# Fitting an antibody to a glyoxalase-family protein

A glycine sits in the middle of this binding site, and with no side chain to cover it, its backbone lies open to a partner. It belongs to a short loop between a helix and a strand in the target, a glyoxalase/fosfomycin resistance/dioxygenase domain-containing protein from Bacillota.

Target sequence: MSKLYPYIYCEDARKQAAFYAEALGGAIESVQTYEAFPGANNPNGVLHLVLQAAGQTFYMADAETVRRGNGMDLVLEFATEEEAAQAFGRLSEGGSVIMKFERMFWGAMFGRLIDPFGVRWQISAEPSV

Starting antibody Fv: VH: QVQLQESGPGLVKPSETLSLTCTVSGFSVSLYDLHWVRQAPGKGLEWLGVILTDGKTFYNTPFTSRLTISVDTSKNQFSLKLSSVTAADTAVYYCARSAFLAIDHWGQGTLVTVSS VL: EIVLTQSPDFQSVTPKEKVTITCRASQSVDDILHWYQQKPDQSPKLLIKHASELASGIPSRFSGSGSGTDFTLTINSLEAEDAATYYCQQFLIVPYTFGQGTKLEIK

A model of the two together, with the target as the first chain:
Amino acid sequence: MSKLYPYIYCEDARKQAAFYAEALGGAIESVQTYEAFPGANNPNGVLHLVLQAAGQTFYMADAETVRRGNGMDLVLEFATEEEAAQAFGRLSEGGSVIMKFERMFWGAMFGRLIDPFGVRWQISAEPSV
Amino acid sequence: QVQLQESGPGLVKPSETLSLTCTVSGFSVSLYDLHWVRQAPGKGLEWLGVILTDGKTFYNTPFTSRLTISVDTSKNQFSLKLSSVTAADTAVYYCARSAFLAIDHWGQGTLVTVSS
Amino acid sequence: EIVLTQSPDFQSVTPKEKVTITCRASQSVDDILHWYQQKPDQSPKLLIKHASELASGIPSRFSGSGSGTDFTLTINSLEAEDAATYYCQQFLIVPYTFGQGTKLEIK
């Protein structure tokens, strides 16, 4: 069975992962650093980080320069409107709102944002019964 | 006002299961990560585990085979079960919530004694 | 697992003195290091979050500093009510861990 994971390159992976754990509820499961490589310029730098948040495993790592395009969004669907609203508000703090979080014509609450690290998100919730 | 309150038996026999419930008010258990922490008499704080908003759990290494943390959103409660207890599990047990990667509210604590 | 080592384990102090407590982490926790106060027979209370940010309602005589592996909690003018045990905690990487505690008593 194959699995797909977001791999997010970060200028500061610990900071960005902590932000997602705060925003979504979650935990950093592990951090591997360049410490194990003799002569590394930044032995504290993140080689590989595992974040568990919003039911998803995220892989993250430090990169010196990060360029993010506009052709890919990460989509989170929440079971409740309250959870989705909280995630939307927290992820967008220090970032930008593309589409405000509101009820769409198909019944779902939905919004689009760019977080303070330039990652693009779509947030939705199933309609309340 | 945010409040957390532990409840459950204060005495548990060795080899049995310790079971505690945390009843919360002022917030929804579905929106925060929820923790259990314990403190043996005269000792320091020991983090037991967390249940994340998505239901995933992480347990401290010594407890991975014995500890279960669960949430009941309809009752706005979360719980702890610790199986196969011994006298070493005698402690004050705290429920807690975290926000912004810090435990910001603690329950009052409940003493559980493991004794024959 | 990230081990936090506090120093000292115990200190007997006089009111109005400056008190310094240290916490050393076995690996970097950035600034995701918190300080809690626990008075006798009470639950812990958050004092300092993210190494240096004062929690709501905490008197300004408390302060924190540090990043990475070395952290300090300072009480600038000790009051009698500050007699308690103080714990550092890292919250960066599971399993989350506490320091062993520092007990302050009033002379």

Residues are numbered sequentially along each chain, without an antibody numbering scheme. All structures and binding effects here are model predictions, not experimental results.

That glycine is target Gly26, and heavy Asp33 starts out hydrogen bonded to its backbone. On one side, CDR-H3 lies against the target helix carrying Ala18, Ala21 and Glu22. On the other, CDR-H2 and CDR-L3 cover the target strand from Ala27 to Val31. Each candidate is made from, and compared with, the parent sequence, meaning the best design so far.

## 1. Heavy Leu31 and Leu101

With heavy Leu31 to Asn and heavy Leu101 to Phe, computed binding goes down. Heavy Leu31 rests against target Glu82, Glu83 and Gln86, with its backbone bonded to Gln86, while Asn finds no lasting contact. Heavy Phe101 covers the same helix residues as Leu, but heavy Asp33 loses its hold on the glycine loop and heavy Leu52 leaves target Ala27. Either mutation could be responsible, and neither is kept.

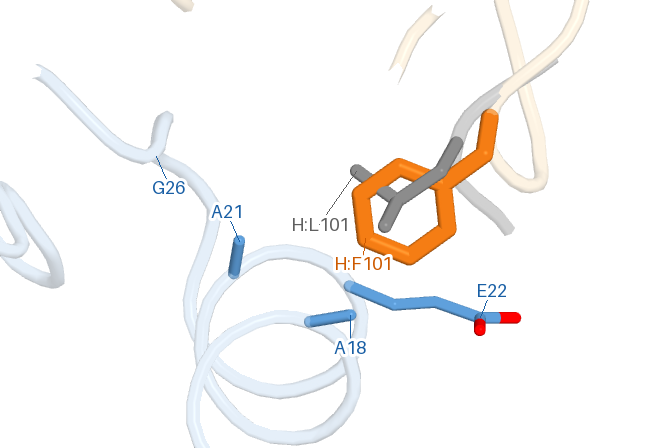
Heavy Leu101 to Phe, with the old side chain gray, the new one orange, and target Ala18, Ala21, Glu22 and Gly26 blue. Here and below, any dashes link polar atoms that lie close in one sampled model; the discussion ignores those that don't recur across predictions.

## 2. Heavy Leu52, Phe58 and Phe100

This candidate combines heavy Leu52 to Ile, heavy Phe58 to Arg and heavy Phe100 to Tyr. Computed binding goes down sharply, and all are dropped. In the parent sequence, heavy Leu52 covers target Gly26 and Ala27, heavy Phe58 lies over target Ala27, Glu29 and Gln52, and heavy Phe100 meets target Glu22. The mutant cannot be placed reliably, so there are no new contacts to explain the loss.

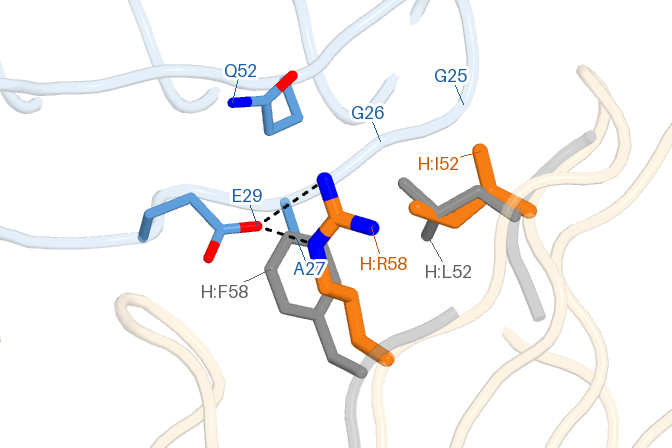
Heavy Phe58 to Arg and Leu52 to Ile, with target Gly26, Ala27, Glu29 and Gln52.

## 3. Heavy Leu31, light Asp30 and Leu92

Heavy Leu31 to Met, light Asp30 to Asn and light Leu92 to Glu leave computed binding about level. Met keeps the packing of heavy Leu31 but loses the backbone hydrogen bond to target Gln86. Light Asn30 removes a negative charge near target Asp12, and light Glu92 trades contact with target Ile28 for a salt bridge to target Arg14. Gains and losses may cancel, and the parent sequence stays.

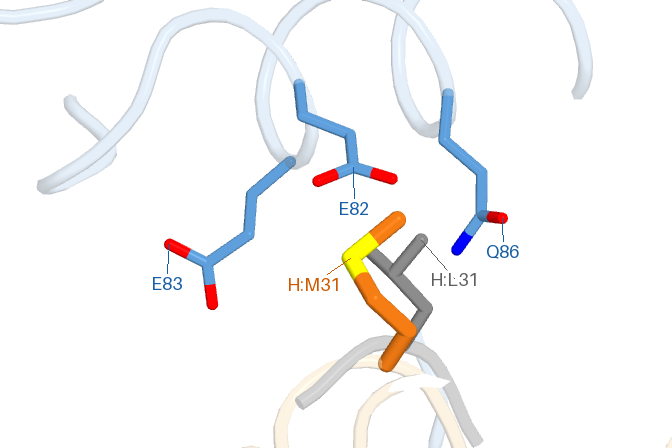
Heavy Leu31 to Met, with target Glu82, Glu83 and Gln86.

## 4. Heavy Phe58 and light Asp30

Pairing heavy Phe58 to Lys with light Asp30 to Trp sends computed binding far down. Lys removes the flat ring that covers the target strand, and Trp adds bulk where light Asp30 meets target Arg14. No dependable structure emerges, and both are discarded. Candidate 2 also puts a positive charge at heavy 58, which suggests that the ring matters, although neither candidate isolates it.

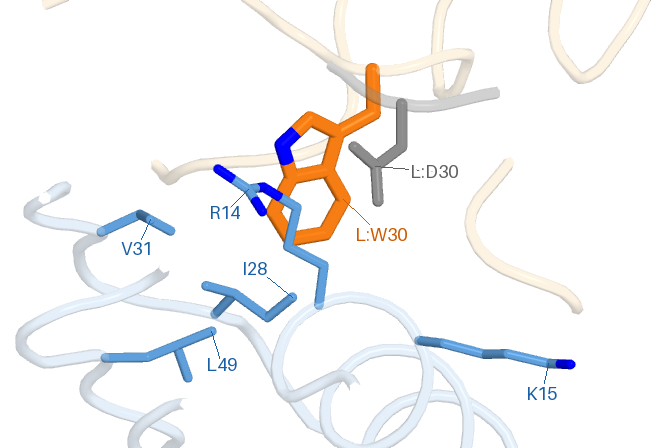
Light Asp30 to Trp, with target Arg14, Lys15, Ile28 and Val31.

## 5. Heavy Leu101

On its own, heavy Leu101 to Ile brings computed binding down. Leu touches target Ala18, Ala21 and Glu22, whereas Ile misses Ala21. Ile branches closer to the backbone, which may fit less well over these small alanines. Light Ile93 gains contact along the target strand, but that does not make up the difference, so Leu stays.

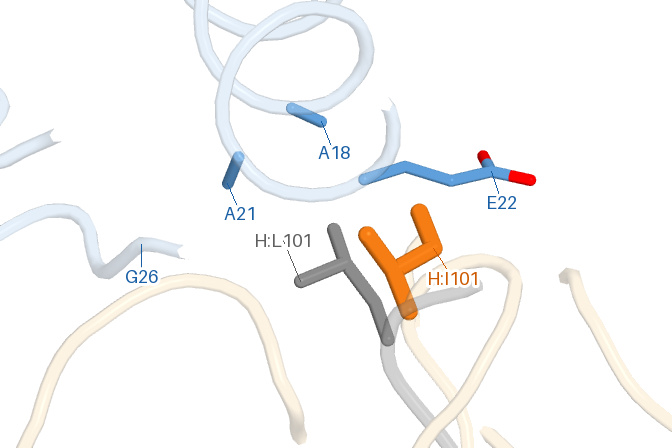
Heavy Leu101 to Ile, with target Ala18, Ala21 and Glu22.

## 6. Heavy Lys56 and light Ile93

The mutations are heavy Lys56 to Tyr and light Ile93 to Phe, and computed binding goes down steeply. The original residues lean on target Gln52 and Val31, respectively. Aromatic rings may be too bulky at one or both spots, but the modelled complex is too uncertain to tell. Neither carries forward.

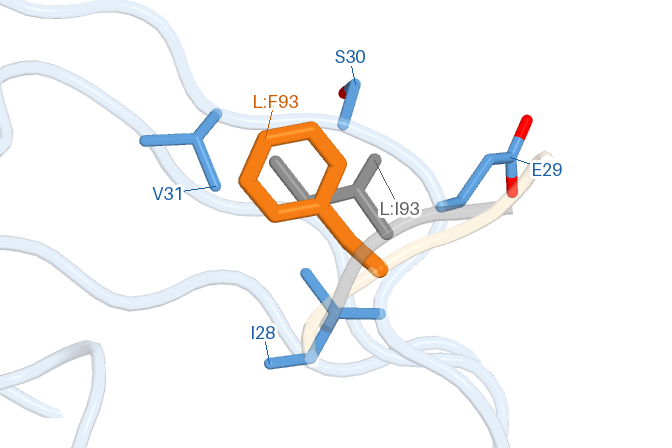
Light Ile93 to Phe, with target Ile28, Glu29, Ser30 and Val31.

## 7. Heavy Leu101

Changing heavy Leu101 to Arg makes computed binding go down. Arg touches target Ala21 and Glu22 and bonds to Glu22 through its own backbone, but it loses target Ala18 and shows no salt bridge. As with Ile, incomplete coverage of the alanine patch is a plausible cause. The parent sequence keeps Leu.

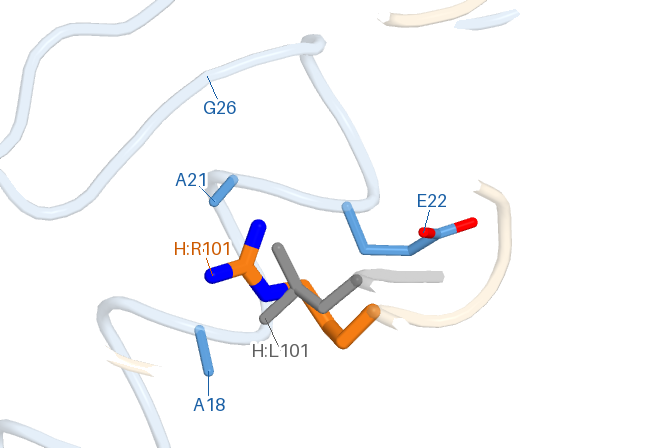
Heavy Leu101 to Arg, with target Ala18, Ala21 and Glu22.

## 8. Heavy Leu34, Asp54 and Phe100

This candidate combines heavy Leu34 to Asn, heavy Asp54 to Ser and heavy Phe100 to Lys. Computed binding goes up, and it becomes the parent sequence.

The contacts do not readily explain why. Heavy 34 has no stable target contact before or after. Heavy Ser54 only grazes target Ala54 and Gly55, giving up Asp's hydrogen bond to the Gly55 backbone. Heavy Lys56 leaves target Gln52, while light Ile93 gains target Ile28. Heavy Lys100 sits against target Glu22, as Phe does. Adding a positive charge and removing a negative one may suit this glutamate-rich site, but no single mutation can take the credit.

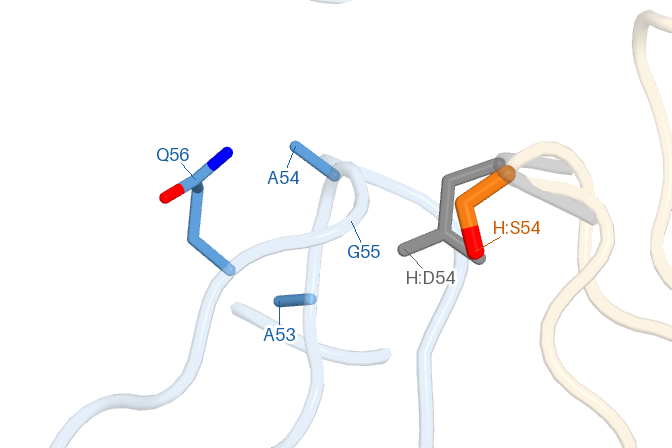
Heavy Asp54 to Ser, with target Ala54 and Gly55.

## 9. Light Ile32 and Ile93

With light Ile32 to Leu and light Ile93 to Val, computed binding goes up, and both join the parent sequence. Light 32 only brushes target Ala18 in either form. Light Val93 keeps target Ile28 and Val31 and adds Ser30, although heavy Leu31 slips off target Glu83. The smaller Val may settle more closely along the strand, but its effect cannot be separated from that of light Leu32.

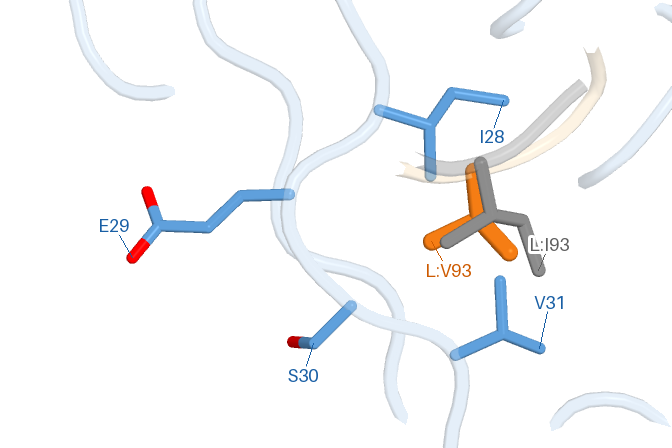
Light Ile93 to Val, with target Ile28, Glu29, Ser30 and Val31.

## 10. Heavy Asp33

The only mutation is heavy Asp33 to Asn. Computed binding goes up, and Asn is kept. In the parent sequence at this stage, heavy Asp33 hardly reaches target Gly26. Asn nestles against target Gly25 and hydrogen bonds to the Gly26 backbone. Other starting contacts return too: heavy Leu31 regains target Glu83 and its bond to Gln86, and heavy Thr53 bonds to the backbone of target Leu24.

Asn is nearly the same size as Asp, but it is neutral and can donate hydrogen bonds as well as accept them. That probably makes it easier to bury against bare backbone.

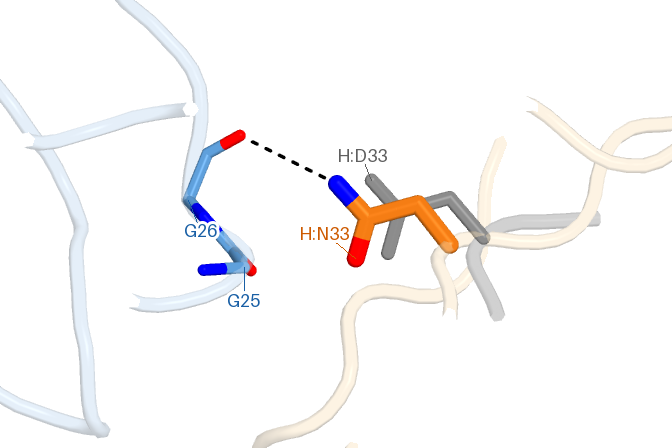
Heavy Asp33 to Asn, with target Gly25 and Gly26.

## 11. Heavy Thr53 and light Asp30

Together, heavy Thr53 to Tyr and light Asp30 to Tyr push computed binding far down. Heavy Tyr53 keeps Thr's bonds to the backbone of target Leu24 and Gly25 and adds packing against Leu24, while heavy Asn33 switches its bond from target Gly26 to Gly25. Light Tyr30 escapes the like charge of target Asp12 but leaves target Arg14 for Lys15. Either rearrangement could be costly, and both mutations are dropped.

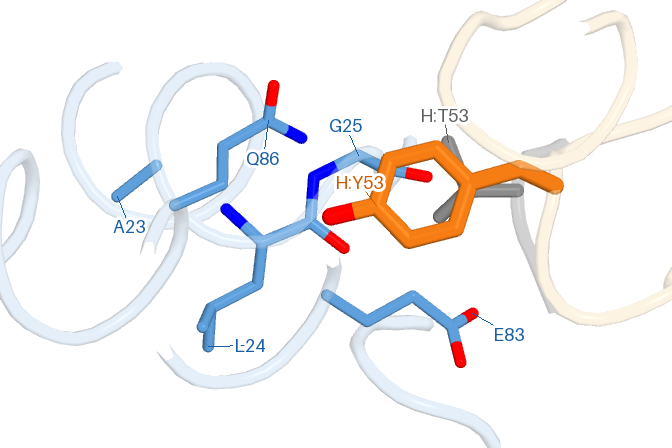
Heavy Thr53 to Tyr, with target Leu24, Gly25, Glu83 and Gln86.

## 12. Heavy Thr53

When heavy Thr53 to Tyr comes alone, computed binding goes down, so Thr stays. Tyr keeps the backbone bonds and even adds a hydrogen bond to target Gln86, yet heavy Asn33 again moves from target Gly26 to Gly25. The large ring may disturb its neighbor's fit. The loss is milder than in candidate 11, suggesting that light Tyr30 does additional harm there.

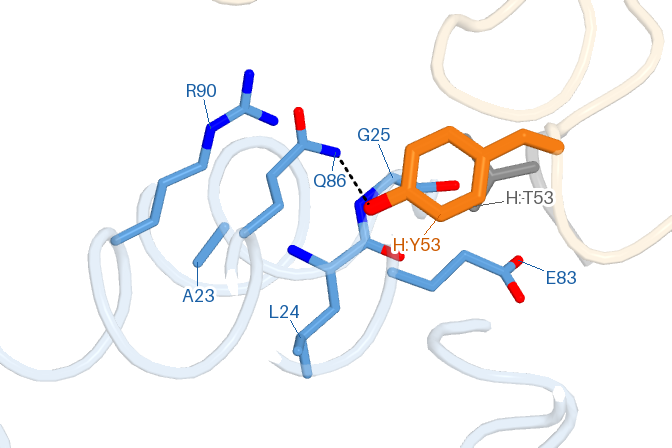
Heavy Thr53 to Tyr, with target Leu24, Gly25, Gln86 and Arg90.

## 13. Heavy Asn33 and light Val94

Heavy Asn33 to Tyr arrives with light Val94 to Phe, and computed binding goes down sharply. Heavy Tyr33 bonds to the backbone of target Ala21 and Gly25 as well as Gly26. Light Phe94 keeps the backbone bond with target Ile28 but shifts its packing from Glu29 to Ala27. Further out, light Ser28 picks up target Arg14, while heavy Leu31 loses target Glu82, Glu83 and its bond to Gln86. The bulkier pair may tilt the antibody away from that helix, and neither is kept.

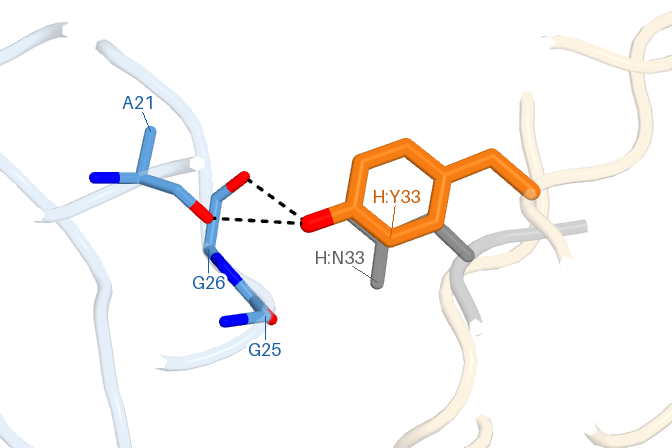
Heavy Asn33 to Tyr, with target Ala21, Gly25 and Gly26.

## 14. Heavy Ser30

After heavy Ser30 to Met, computed binding is essentially unchanged. Ser only skims target Glu83, while the longer Met lies against it. A flexible, greasy chain on a charged residue probably earns little, and the parent sequence keeps Ser.

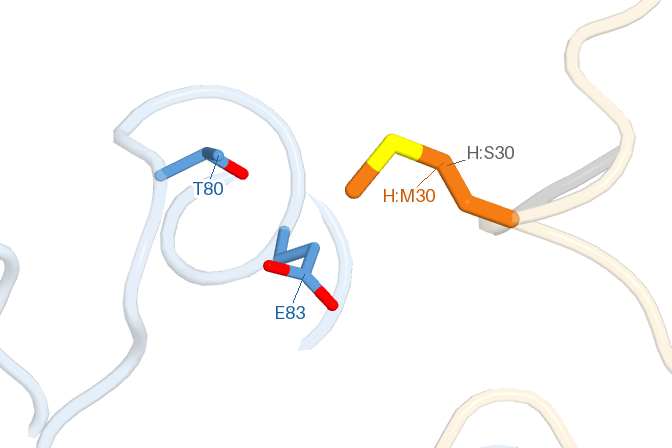
Heavy Ser30 to Met, with target Thr80 and Glu83.

## 15. Heavy Tyr32 and light Val93

With heavy Tyr32 to Phe and light Val93 to Ala, computed binding holds roughly steady. Either ring at heavy 32 makes only glancing contact with target Arg90. Light Val93 now spans target Ile28 through Val31, whereas Ala reaches only Ile28. The lost packing may be worth little, unless the other mutation offsets it. Neither is adopted.

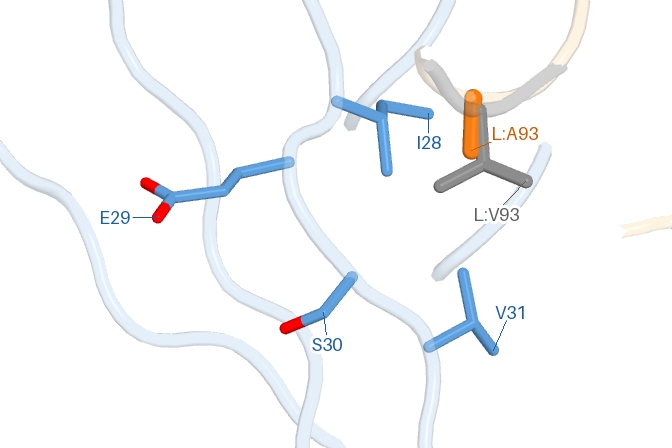
Light Val93 to Ala, with target Ile28, Glu29, Ser30 and Val31.

## 16. Heavy Asn33, light Gln27 and Val94

This candidate combines heavy Asn33 to Tyr, light Gln27 to Phe and light Val94 to Phe. Computed binding goes far down, and the parent sequence stands. Heavy Asn33 and light Val94 both bond to target backbone, while light Gln27 scarcely meets target Val31. No trustworthy placement shows what replaces those contacts, but candidate 13 shows that the mutations at heavy 33 and light 94 are enough together for a large predicted loss.

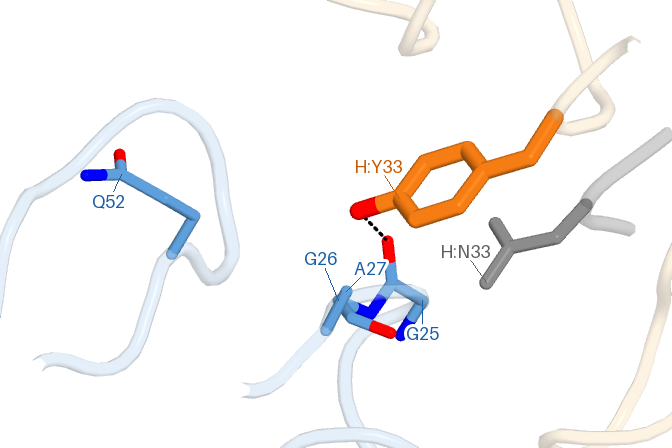
Heavy Asn33 to Tyr, with target Gly25, Gly26, Ala27 and Gln52.

## What this target wants

The best design is candidate 10, with computed binding far above that of the starting antibody. It carries heavy Asp33 to Asn, Leu34 to Asn, Asp54 to Ser and Phe100 to Lys, plus light Ile32 to Leu and Ile93 to Val.

Final sequence: VH: QVQLQESGPGLVKPSETLSLTCTVSGFSVSLYNNHWVRQAPGKGLEWLGVILTSGKTFYNTPFTSRLTISVDTSKNQFSLKLSSVTAADTAVYYCARSAKLAIDHWGQGTLVTVSS VL: EIVLTQSPDFQSVTPKEKVTITCRASQSVDDLLHWYQQKPDQSPKLLIKHASELASGIPSRFSGSGSGTDFTLTINSLEAEDAATYYCQQFLVVPYTFGQGTKLEIK

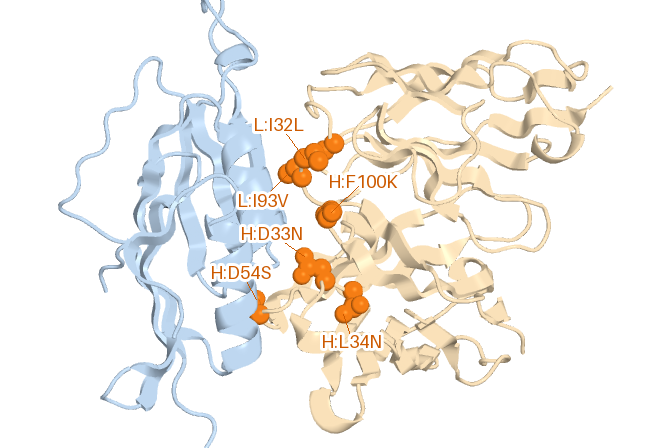
The final complex, with the target pale blue, the antibody pale orange and the side chains that differ from the start as orange spheres.

The predictions favor small, neutral, polar side chains against the target backbone from Leu24 to Gly26. Heavy Asn33, the only mutation shown to help by itself, fills that role alongside heavy Thr53. Around them, the favored packing comes from heavy Leu101 on target Ala18 and Ala21, heavy Leu31 on target Glu82 and Glu83, and heavy Leu52 and Phe58 around target Ala27. Compact residues at light 93 and 94 follow the strand, with light Val94 bonded backbone to backbone with target Ile28. Heavy Lys100 beside target Glu22 and a neutral heavy Ser54 are favored as part of a group.

The predictions argue against Ile or Arg at heavy 101 and Tyr at heavy 53. With less certainty, because these mutations come in combinations, they also disfavor a positive charge at heavy 58 and aromatic rings at heavy 33 or light 30, 93 and 94. On this surface, a close fit appears to do more for computed binding than the extra contacts of a larger side chain.